# Antibody loops on a Campylobacter formyl transferase domain-containing protein

The starting design was an antibody Fv of 232 residues, set against a formyl transferase domain-containing protein from Campylobacter, possibly just one domain of it. All structures and binding effects described here were computed, and none has been tested experimentally.

Target: MALPNKGYLDLTWDKEKISRFLRAMDCGALSGVPKARLKILGEEKEILFYEINELDLILNLSDNTILKITKE

Starting design: VH: EVQLVQSGAEVKKPGESLKISCKGSGYTFTNYWIGWVRQMPGKGLEWMGIILLGRSETRYSPSFQGQVTISADKSISTAYLQWSSLKASDTAMYYCARKWRTGIDFDFWGQGTLVTVSS VL: DIVMTQSPDSLAVSLGERATINCKSSQSLHRGPWIVDNLAWYQQKPGQPPKLLIYWVSDRYSGVPDRFSGSGSGTDFTLTISSLQAEDVAVYYCQQQRRSFFTFGQGTKVEIK

The two are predicted to dock like this:
Amino acid sequence: MALPNKGYLDLTWDKEKISRFLRAMDCGALSGVPKARLKILGEEKEILFYEINELDLILNLSDNTILKITKE
Amino acid sequence: EVQLVQSGAEVKKPGESLKISCKGSGYTFTNYWIGWVRQMPGKGLEWMGIILLGRSETRYSPSFQGQVTISADKSISTAYLQWSSLKASDTAMYYCARKWRTGIDFDFWGQGTLVTVSS
Amino acid sequence: DIVMTQSPDSLAVSLGERATINCKSSQSLHRGPWIVDNLAWYQQKPGQPPKLLIYWVSDRYSGVPDRFSGSGSGTDFTLTISSLQAEDVAVYYCQQQRRSFFTFGQGTKVEIK
């Protein structure tokens, strides 16, 4: 199965592309698709939860690291 | 309406066991984490530990590791703090507090459970 | 472990004046770009549980008056009450979180001068 960007979120993308990626990876109830991942501080982490606000993207990672990304 | 309701005050003797409770209502219990905080009489706040309900994980402060057990029963939206053998130094107010899993810190607190341990 | 040290232990401020509370962490709370500095401030009045005022250093919790503001970075953090009101008499605590481990400062008592 071909995943968008091999299932990895790129934090340099604009907000719209990040949003589309996260929603695509957050497949419906029948999904066998792995959770979206990213690399931060040299380590691979799963994205367990995300919230998309008007100005911010909030990510909670598998080690409970929280990212707040503001994209204008 | 969000509520965290704790069990009532306890008067115990050293060496006795105790389990106190914190029942959440008005929100989806498993979307939040539940932390426990001790406040000894006239003293500040001390974090004891937290249960990560959606992940079935528990974290303890080093000062409380092995001293207490934190648990939950998700089916009745209740978290617990328990001692196998109380000491006089366990006399304190105990709070539970919820934390949103994606960031906001302890935004809602229980009313507290006063535990008095005396011979 | 990360130790949080507040200063002063207590302060007295005239009504309408500025109150400033400092909090210092034993290690930098900054971990990298986009990673939030998990520093919060709580208010506790006698006989009541604590209430959240500020999270992520400077974000005011819902319903908190705008006279409360947080600032700082790295190891040094500040809670400011721009115009002290009578109802602001309380003990204030800073709190850090890292990987679901939490530490409170020892508290700062604010009184009316």
């Amino acid at each position: 199965m071909a995943l968008p960007n091999k299932g990895y979120l790129d934090l340099t993308w604009d907000k719209e592309k990040i949003s589309r990626f996260l929603r695509a990876m957050d497949c419906g109830a029948l999904s066998g698709v792995p959770k979206a991942r990213l690399k931060i501080l040299g380590e691979e982490k799963e994205i367990l939860f995300y919230e998309i606000n008007e100005l911010d993207l909030i990510l909670n990672l598998s080690d409970n690291t929280i990212l707040k990304i503001t994209k204008e | 309406e969000v509520q965290l309701v704790q069990s009532g005050a306890e008067v115990k003797k050293p060496g006795e066991s105790l389990k106190i409770s914190c029942k959440g209502s008005g929100y989806t219990f498993t979307n939040y984490w539940i932390g426990w905080v001790r406040q000894m009489p006239g003293k500040g706040l001390e974090w004891m530990g937290i249960i990560l309900l959606g992940r079935s994980e528990t974290r303890y402060s080093p000062s409380f590791q092995g001293q207490v057990t934190i648990s939950a029963d998700k089916s009745i939206s209740t978290a617990y703090l328990q001692w196998s053998s109380l000491k006089a130094s366990d006399t304190a107010m105990y709070y539970c507090a919820r934390k949103w899993r994606t960031g906001i810190d302890f935004d809602f607190w229980g009313q507290g459970t006063l535990v008095t341990v005396s011979s | 472990d990360i130790v949080m040290t507040q200063s002063p232990d207590s302060l007295a401020v005239s009504l309408g004046e500025r109150a400033t509370i400092n909090c210092k962490s034993s290690q930098s709370l900054h971990r990298g770009p986009w990673i939030v500095d998990n520093l919060a401030w709580y208010q506790q009045k006698p006989g009541q549980p604590p209430k959240l005022l500020i999270y992520w250093v400077s974000d005011r919790y819902s319903g908190v008056p705008d006279r409360f503001s947080g600032s700082g970075s790295g190891t040094d953090f500040t809670l400011t009450i721009s115009s002290l009101q009578a109802e602001d008499v309380a003990v204030y605590y800073c709190q850090q979180q890292r990987r679901s481990f939490f530490t409170f400062g020892q508290g700062t008592k604010v009184e009316i001068k």

Numbering is sequential along each chain rather than following an antibody scheme.

The heavy chain lay across the target's strands. Heavy R101 and T102 packed on target F49, heavy W100 and T102 hydrogen-bonded to target E51, and heavy R55 reached target L48, S62 and N64. Light W34 and V36 made backbone hydrogen bonds with target K68 and I66, much as neighboring strands do. Salt bridges joined light D59 to target K68 and light R99 to target D63.

Each mutant was made from the working design, the best so far, and compared with it.

## CDR-H3 and CDR-L3

With heavy D105->E + light F102->Y, the modelled interaction got stronger, and this mutant became the working design. Heavy 105 had no steady contact in either form, and the new tyrosine only grazed target N64. Elsewhere, heavy W33 settled on target N60, heavy I104 met target I66, and heavy R59 took over from heavy R55 in bonding to the target S62 backbone. The benefit may have come from this resettling, but it cannot be assigned to either swap.

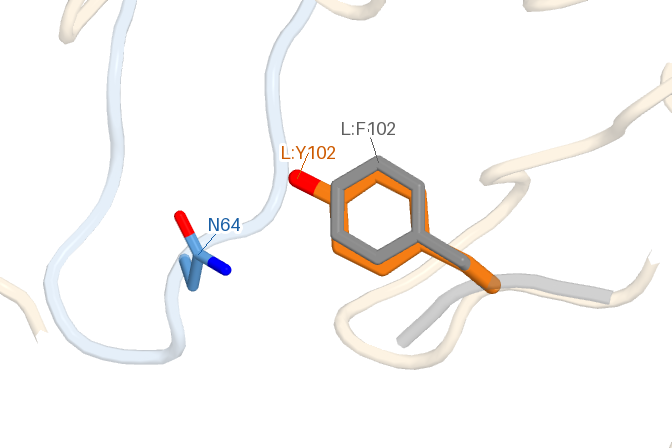
Light F102->Y near target N64, with the old binder laid onto the new pose; in the close-ups, old side chains are gray, new ones orange and target residues blue. Here and below, any dashes link polar atoms that lie close in one sampled model; the text follows the consensus of the predictions, so the two can differ.

Heavy I104->T scored above the working design and was carried forward. Both side chains packed on target I66, while the mutant added contacts from light W56 to target L67 and from light S100 to target D63. Threonine keeps isoleucine's branched shape but is smaller and more polar, which may have let nearby loops sit closer.

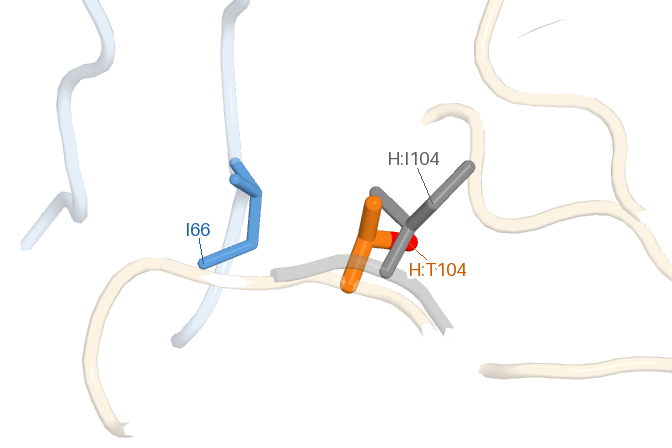
Heavy I104->T beside target I66.

The mutant heavy W100->L + light Q97->H was predicted to bind more weakly and was set aside. The tryptophan had packed on and hydrogen-bonded to target E51, whereas leucine, with no donor in its side chain, made no steady contact. Light Q97 had bonded to the target N64 backbone, but the more rigid histidine only brushed target N64 and I66. Either loss could have mattered.

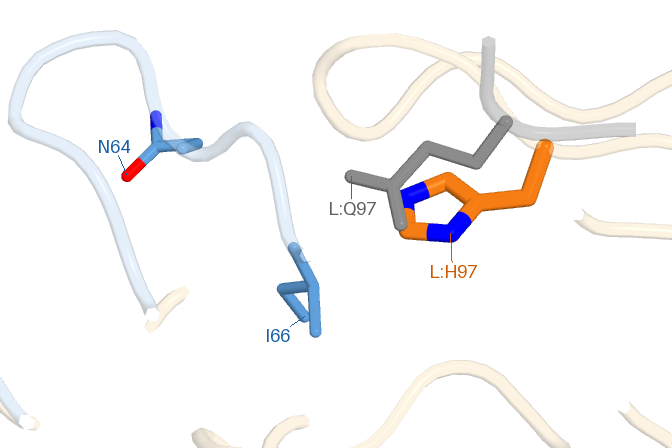
Light Q97->H with target N64 and I66.

Heavy K99->R + heavy R101->L proved superior by the score and became the working design. The lysine had only skimmed the target, while arginine, longer and richer in donors, hydrogen-bonded to target N64 and packed on target I66. Leucine preserved both roles of heavy 101, packing on target F49 and bonding through its backbone to target N60, so these needed no charge. Heavy L52 also reached target F49, and light S100 gained hydrogen bonds to target D63. The new arginine contacts offer a plausible explanation, although the swaps were not separated.

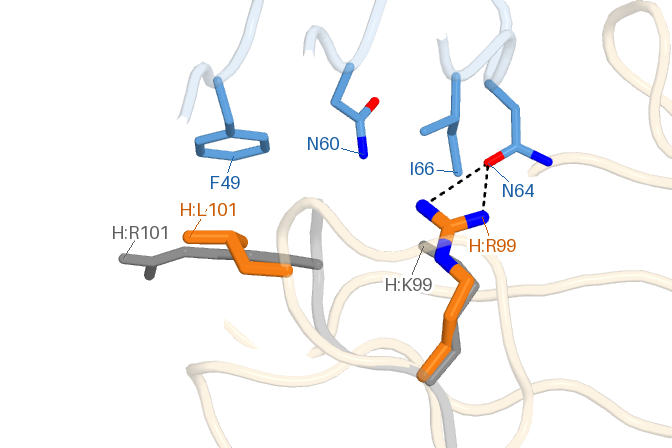
Heavy R101->L and heavy K99->R with target F49, N60, N64 and I66.

## The light-chain loops and the target's strands

Light W34->Y + light R98->L weakened the modelled interaction and was not kept. In the working design, light W34 now lay against target L11, T12 and K71, with its backbone bonded to target T70. The smaller tyrosine ring retained all of this except the T12 contact. Leucine packed on target L41, which the arginine had only grazed. Reduced aromatic coverage or the missing charge could account for the decline.

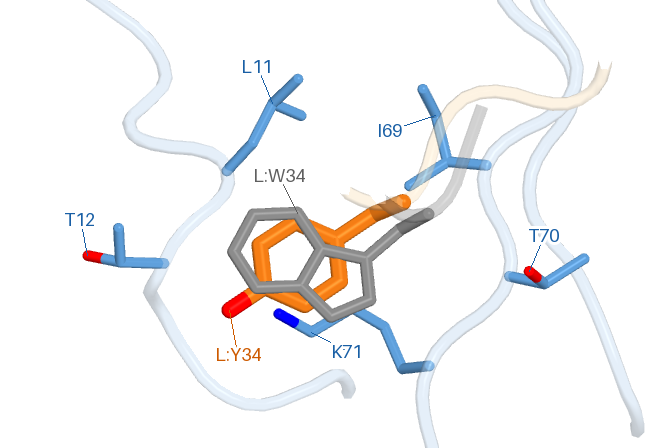
Light W34->Y with target L11, T12, I69, T70 and K71.

Heavy T102->S + light F101->P scored far below the working design. The threonine had packed among target F49, Y50, E51 and I58 and hydrogen-bonded to E51. Serine, lacking the methyl group, made only glancing contacts. Light 101 had no steady contact in either form, but proline restricts the backbone and may have distorted CDR-L3. This pair alone could not show which swap was responsible.

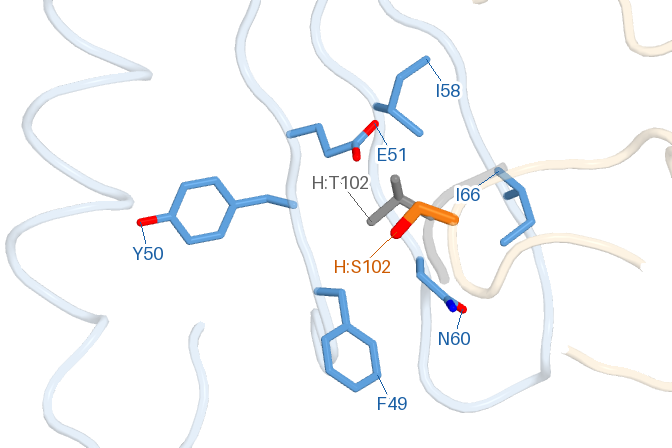
Heavy T102->S with target F49, Y50, E51, I58, N60 and I66.

For light R31->L + light R98->L, predicted binding was much weaker. Light R31 had packed on target L41 and L67 and bonded to the target I66 backbone, whereas its replacement packed only on target I40. Light 98 lost its faint contacts, and light S100 lost its backbone bond to target N64. Removing both arginines appeared to unsettle the interface beyond the swapped sites.

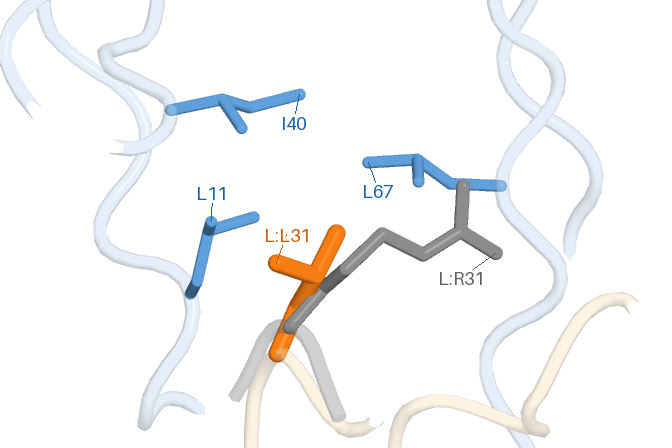
Light R31->L with target L11, I40 and L67, the old binder laid onto the new pose.

The mutant heavy T104->I + light I35->V was markedly inferior by the score. Isoleucine still packed on target I66, and valine packed on target L67 where light I35 had only brushed several residues. These contacts do not explain the drop. Since threonine had already outscored isoleucine at heavy 104 in a single swap, the reversal probably contributed.

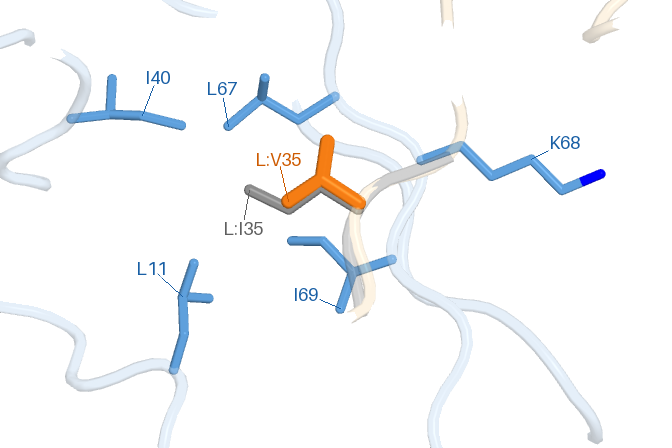
Light I35->V with target L11, I40, L67, K68 and I69.

Light N38->D + light R99->M gave a weaker modelled interaction. Light R99 had by now been packing on target L41, bonding to its backbone and forming a salt bridge with target E43. Methionine could supply neither polar contact and only grazed target L41 and T65. Light 38 stayed at the fringe of target I66, but now placed a negative charge near that hydrophobic side chain, another possible cost.

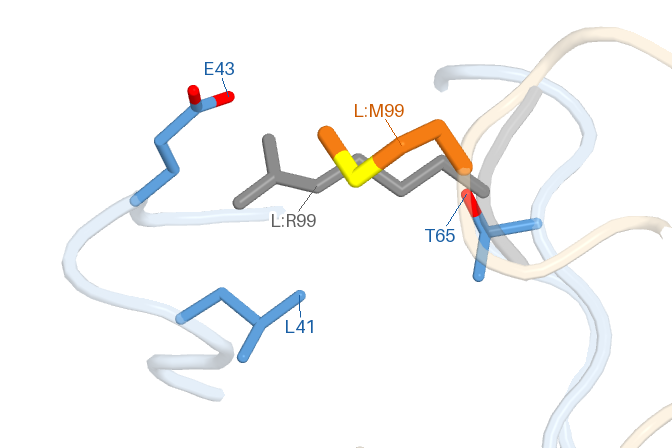
Light R99->M with target L41, E43 and T65.

Heavy T102->L + light I35->K fell far below the working design, and no reliable pose emerged. New contacts therefore could not be read. Leucine may have crowded the threonine's site between target F49 and I58, or lysine may have been poorly tolerated near target L11, I40 and L67.

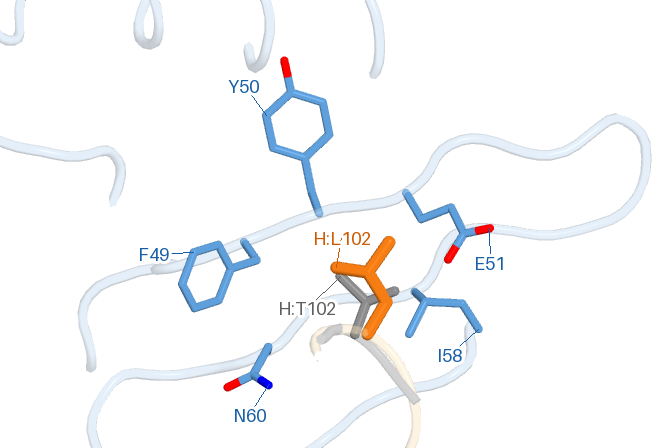
Heavy T102->L with target F49, Y50, E51, I58 and N60, the mutant laid onto the working design's pose.

## Polar contacts and the surrounding packing

With light D59->S + light S100->D, the modelled interaction became much weaker. The first swap removed the salt bridge to target K68. The second replaced a serine bonded to the side chain and backbone of target D63, and the aspartate bonded only to target N64. Repulsion from target D63 is a reasonable inference. Light W34 also bonded to the target K68 backbone, as it had at the start, suggesting that CDR-L1 had slid.

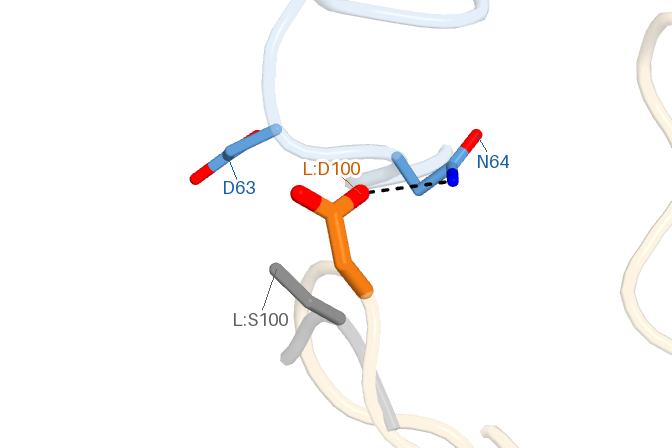
Light S100->D with target D63 and N64, the old binder laid onto the new pose.

Light R31->L alone left the score essentially unchanged, and the working design stayed in place. Leucine gave up the bond to the target I66 backbone but packed on target I40 and L41, while light R99 found target D63 and T65. Hydrophobic packing apparently served about as well here. The earlier large drop thus pointed toward light R98->L, or toward losing both arginines together.

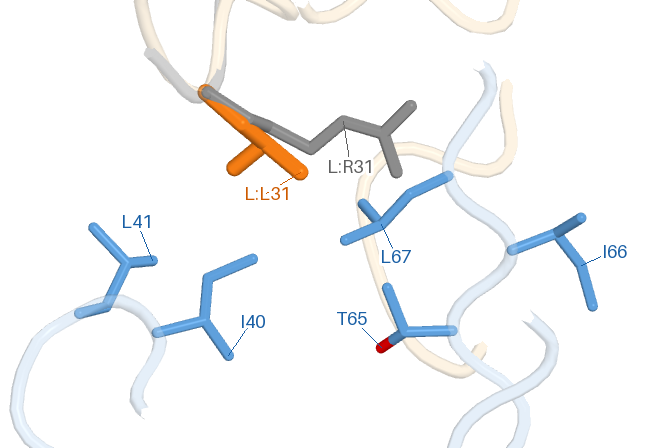
Light R31->L with target I40, L41, T65, I66 and L67.

Heavy T102->S on its own scored about level with the working design and was not adopted. Serine again lost the threonine's packing and hydrogen bond, only skimming target E51 and I58. New contacts, including heavy W33 on target N64 and a bond from heavy R99 to target N60, may have compensated. This shifted suspicion for the earlier decline toward light F101->P, alone or in combination.

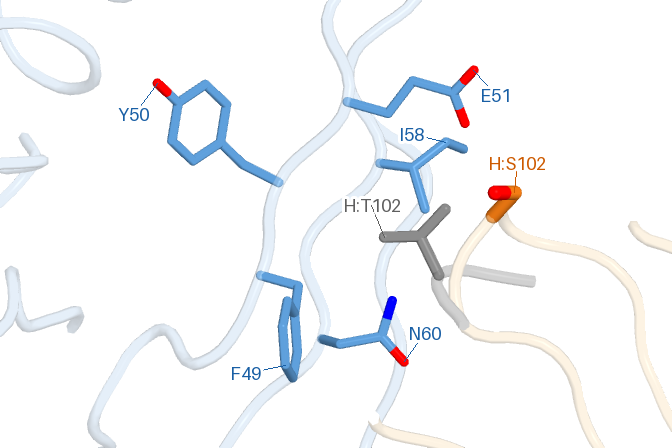
Heavy T102->S with target F49, Y50, E51, I58 and N60.

Heavy L52->I + light W34->L was far inferior by the score and yielded no dependable pose. Heavy L52 had packed on target F49, and light W34 had covered target L11, T12 and K71. A need for a broad ring at light 34 would fit both this result and the tyrosine mutant, but each carried a second swap.

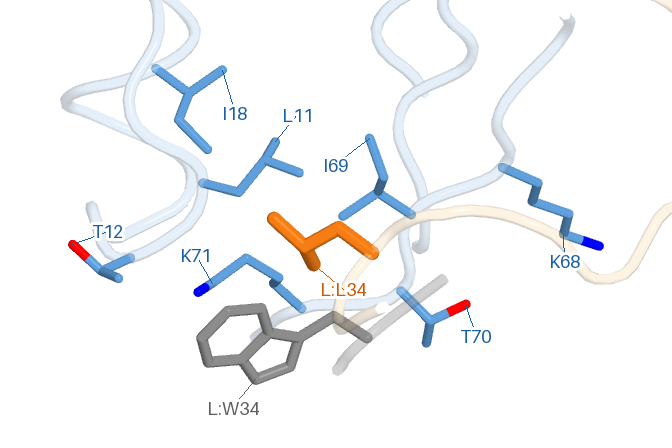
Light W34->L with target L11, T12, I18, K68, I69, T70 and K71, the mutant laid onto the working design's pose.

Predicted binding hardly moved with heavy W100->K, so the working design was retained. The hydrogen bond to target E51 disappeared, and lysine formed no steady contact despite its complementary charge. That bond seemed dispensable, making light Q97->H the likelier cost in the earlier pair, although leucine and lysine need not behave alike.

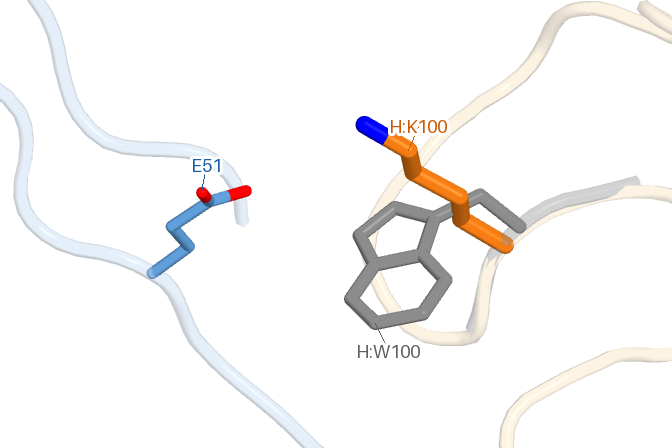
Heavy W100->K near target E51.

The mutant heavy R99->K + light S100->D was predicted to bind far more weakly. Lysine lost the arginine's bond to target N64 and its packing on target I66, merely brushing target N60. Aspartate again bonded to target N64 but not D63. The result fitted both a preference for arginine at heavy 99 and a penalty for an acid near target D63, without separating them.

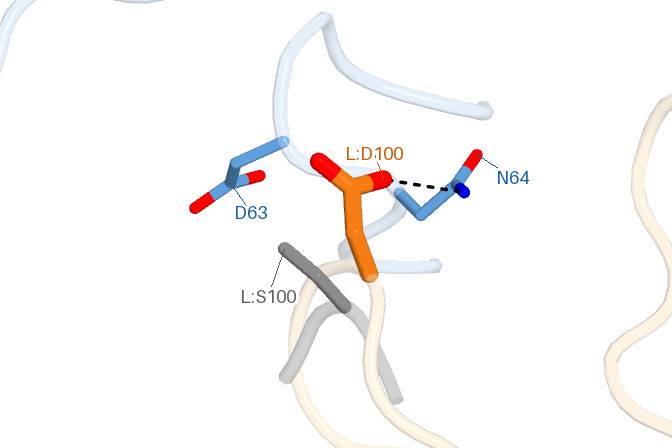
Light S100->D with target D63 and N64, the old binder laid onto the new pose.

## CDR-H2 and CDR-L3 at the rim

Heavy R55->S + light R98->I scored well below the working design, a large drop. The arginines had only grazed the target, heavy 55 at F49 and light 98 at L41 and T65, and neither replacement made a steady contact. Heavy L52, R59 and R99 lost contacts with target F49, S62 and N64, respectively. The arginines may have supported loop shape or provided longer-range attraction to the target's acidic residues.

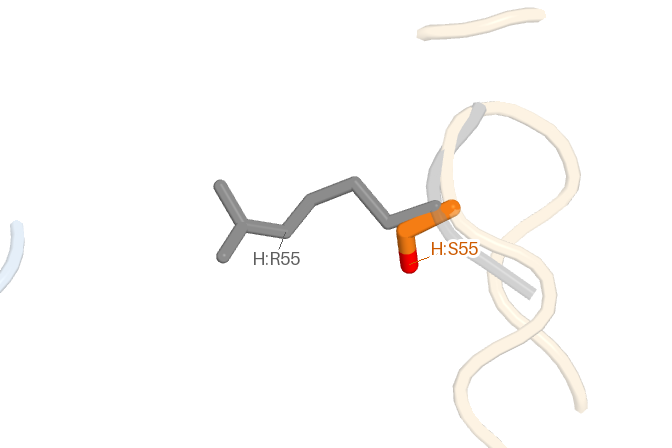
Heavy R55->S, the old binder laid onto the new pose, with no target residue close enough to be drawn.

Light R99->H + light Y102->A made no appreciable difference to the modelled interaction and was not carried forward. Histidine lost the salt bridge to target E43 and the bond to the target L41 backbone, and alanine lost the tyrosine's faint contacts. Light S100 also let go of target D63, while heavy R59 packed on it. Unless the swaps offset each other, these bonds were expendable, suggesting that light N38->D contributed to the decline seen with light R99->M.

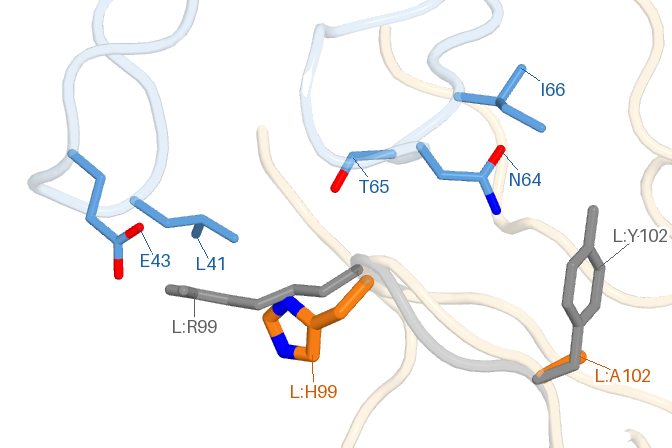
Light R99->H and light Y102->A with target L41, E43, N64, T65 and I66.

## The whole interface

The best design carried heavy K99->R + heavy R101->L + heavy I104->T + heavy D105->E + light F102->Y. It was predicted to bind much more tightly than the start, with moderate confidence in the modelled interface.

Final design: VH: EVQLVQSGAEVKKPGESLKISCKGSGYTFTNYWIGWVRQMPGKGLEWMGIILLGRSETRYSPSFQGQVTISADKSISTAYLQWSSLKASDTAMYYCARRWLTGTEFDFWGQGTLVTVSS VL: DIVMTQSPDSLAVSLGERATINCKSSQSLHRGPWIVDNLAWYQQKPGQPPKLLIYWVSDRYSGVPDRFSGSGSGTDFTLTISSLQAEDVAVYYCQQQRRSFYTFGQGTKVEIK

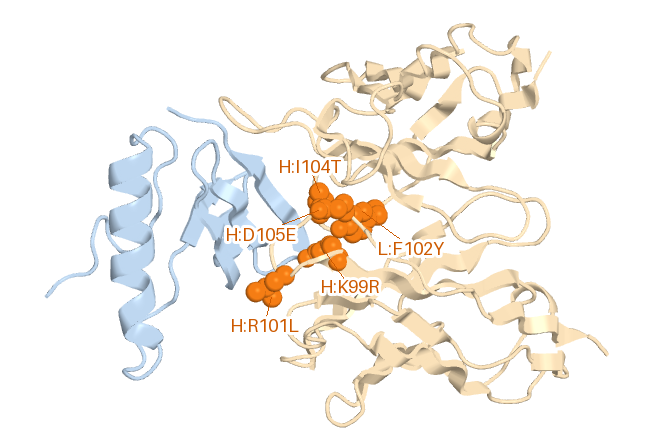
The final complex, with the target pale blue, the binder pale orange and side chains that differ from the start as orange spheres.

## What the target asks of a binder

The predictions favor close packing on target F49 and I66, surrounded by hydrogen bonds. Leucines at heavy 52 and 101 covered F49, while heavy R99, heavy T104 and light W56 met I66. The preference for compact threonine at heavy 104 was the only gain isolated by a single swap. Arginine at heavy 99, which also reached target N64, was supported by paired swaps.

On the light chain, the predictions favor keeping W34 against target L11, T12 and K71, along with the backbone bonds from light W34 and V36 to target T70 and K68. They also favor an acid at light 59 opposite target K68, glutamine at light 97 and a small neutral residue at light 100. These preferences are less certain because no swap isolated them.

Lysine at heavy 100, serine at heavy 102 and leucine at light 31 were each tolerated singly. The predictions argue for caution with an acid at light 100 or 38, proline at light 101, and leucine at heavy 102 paired with lysine at light 35. They also favor retaining light R98: it made little direct contact, yet every mutant that replaced it scored below the working design.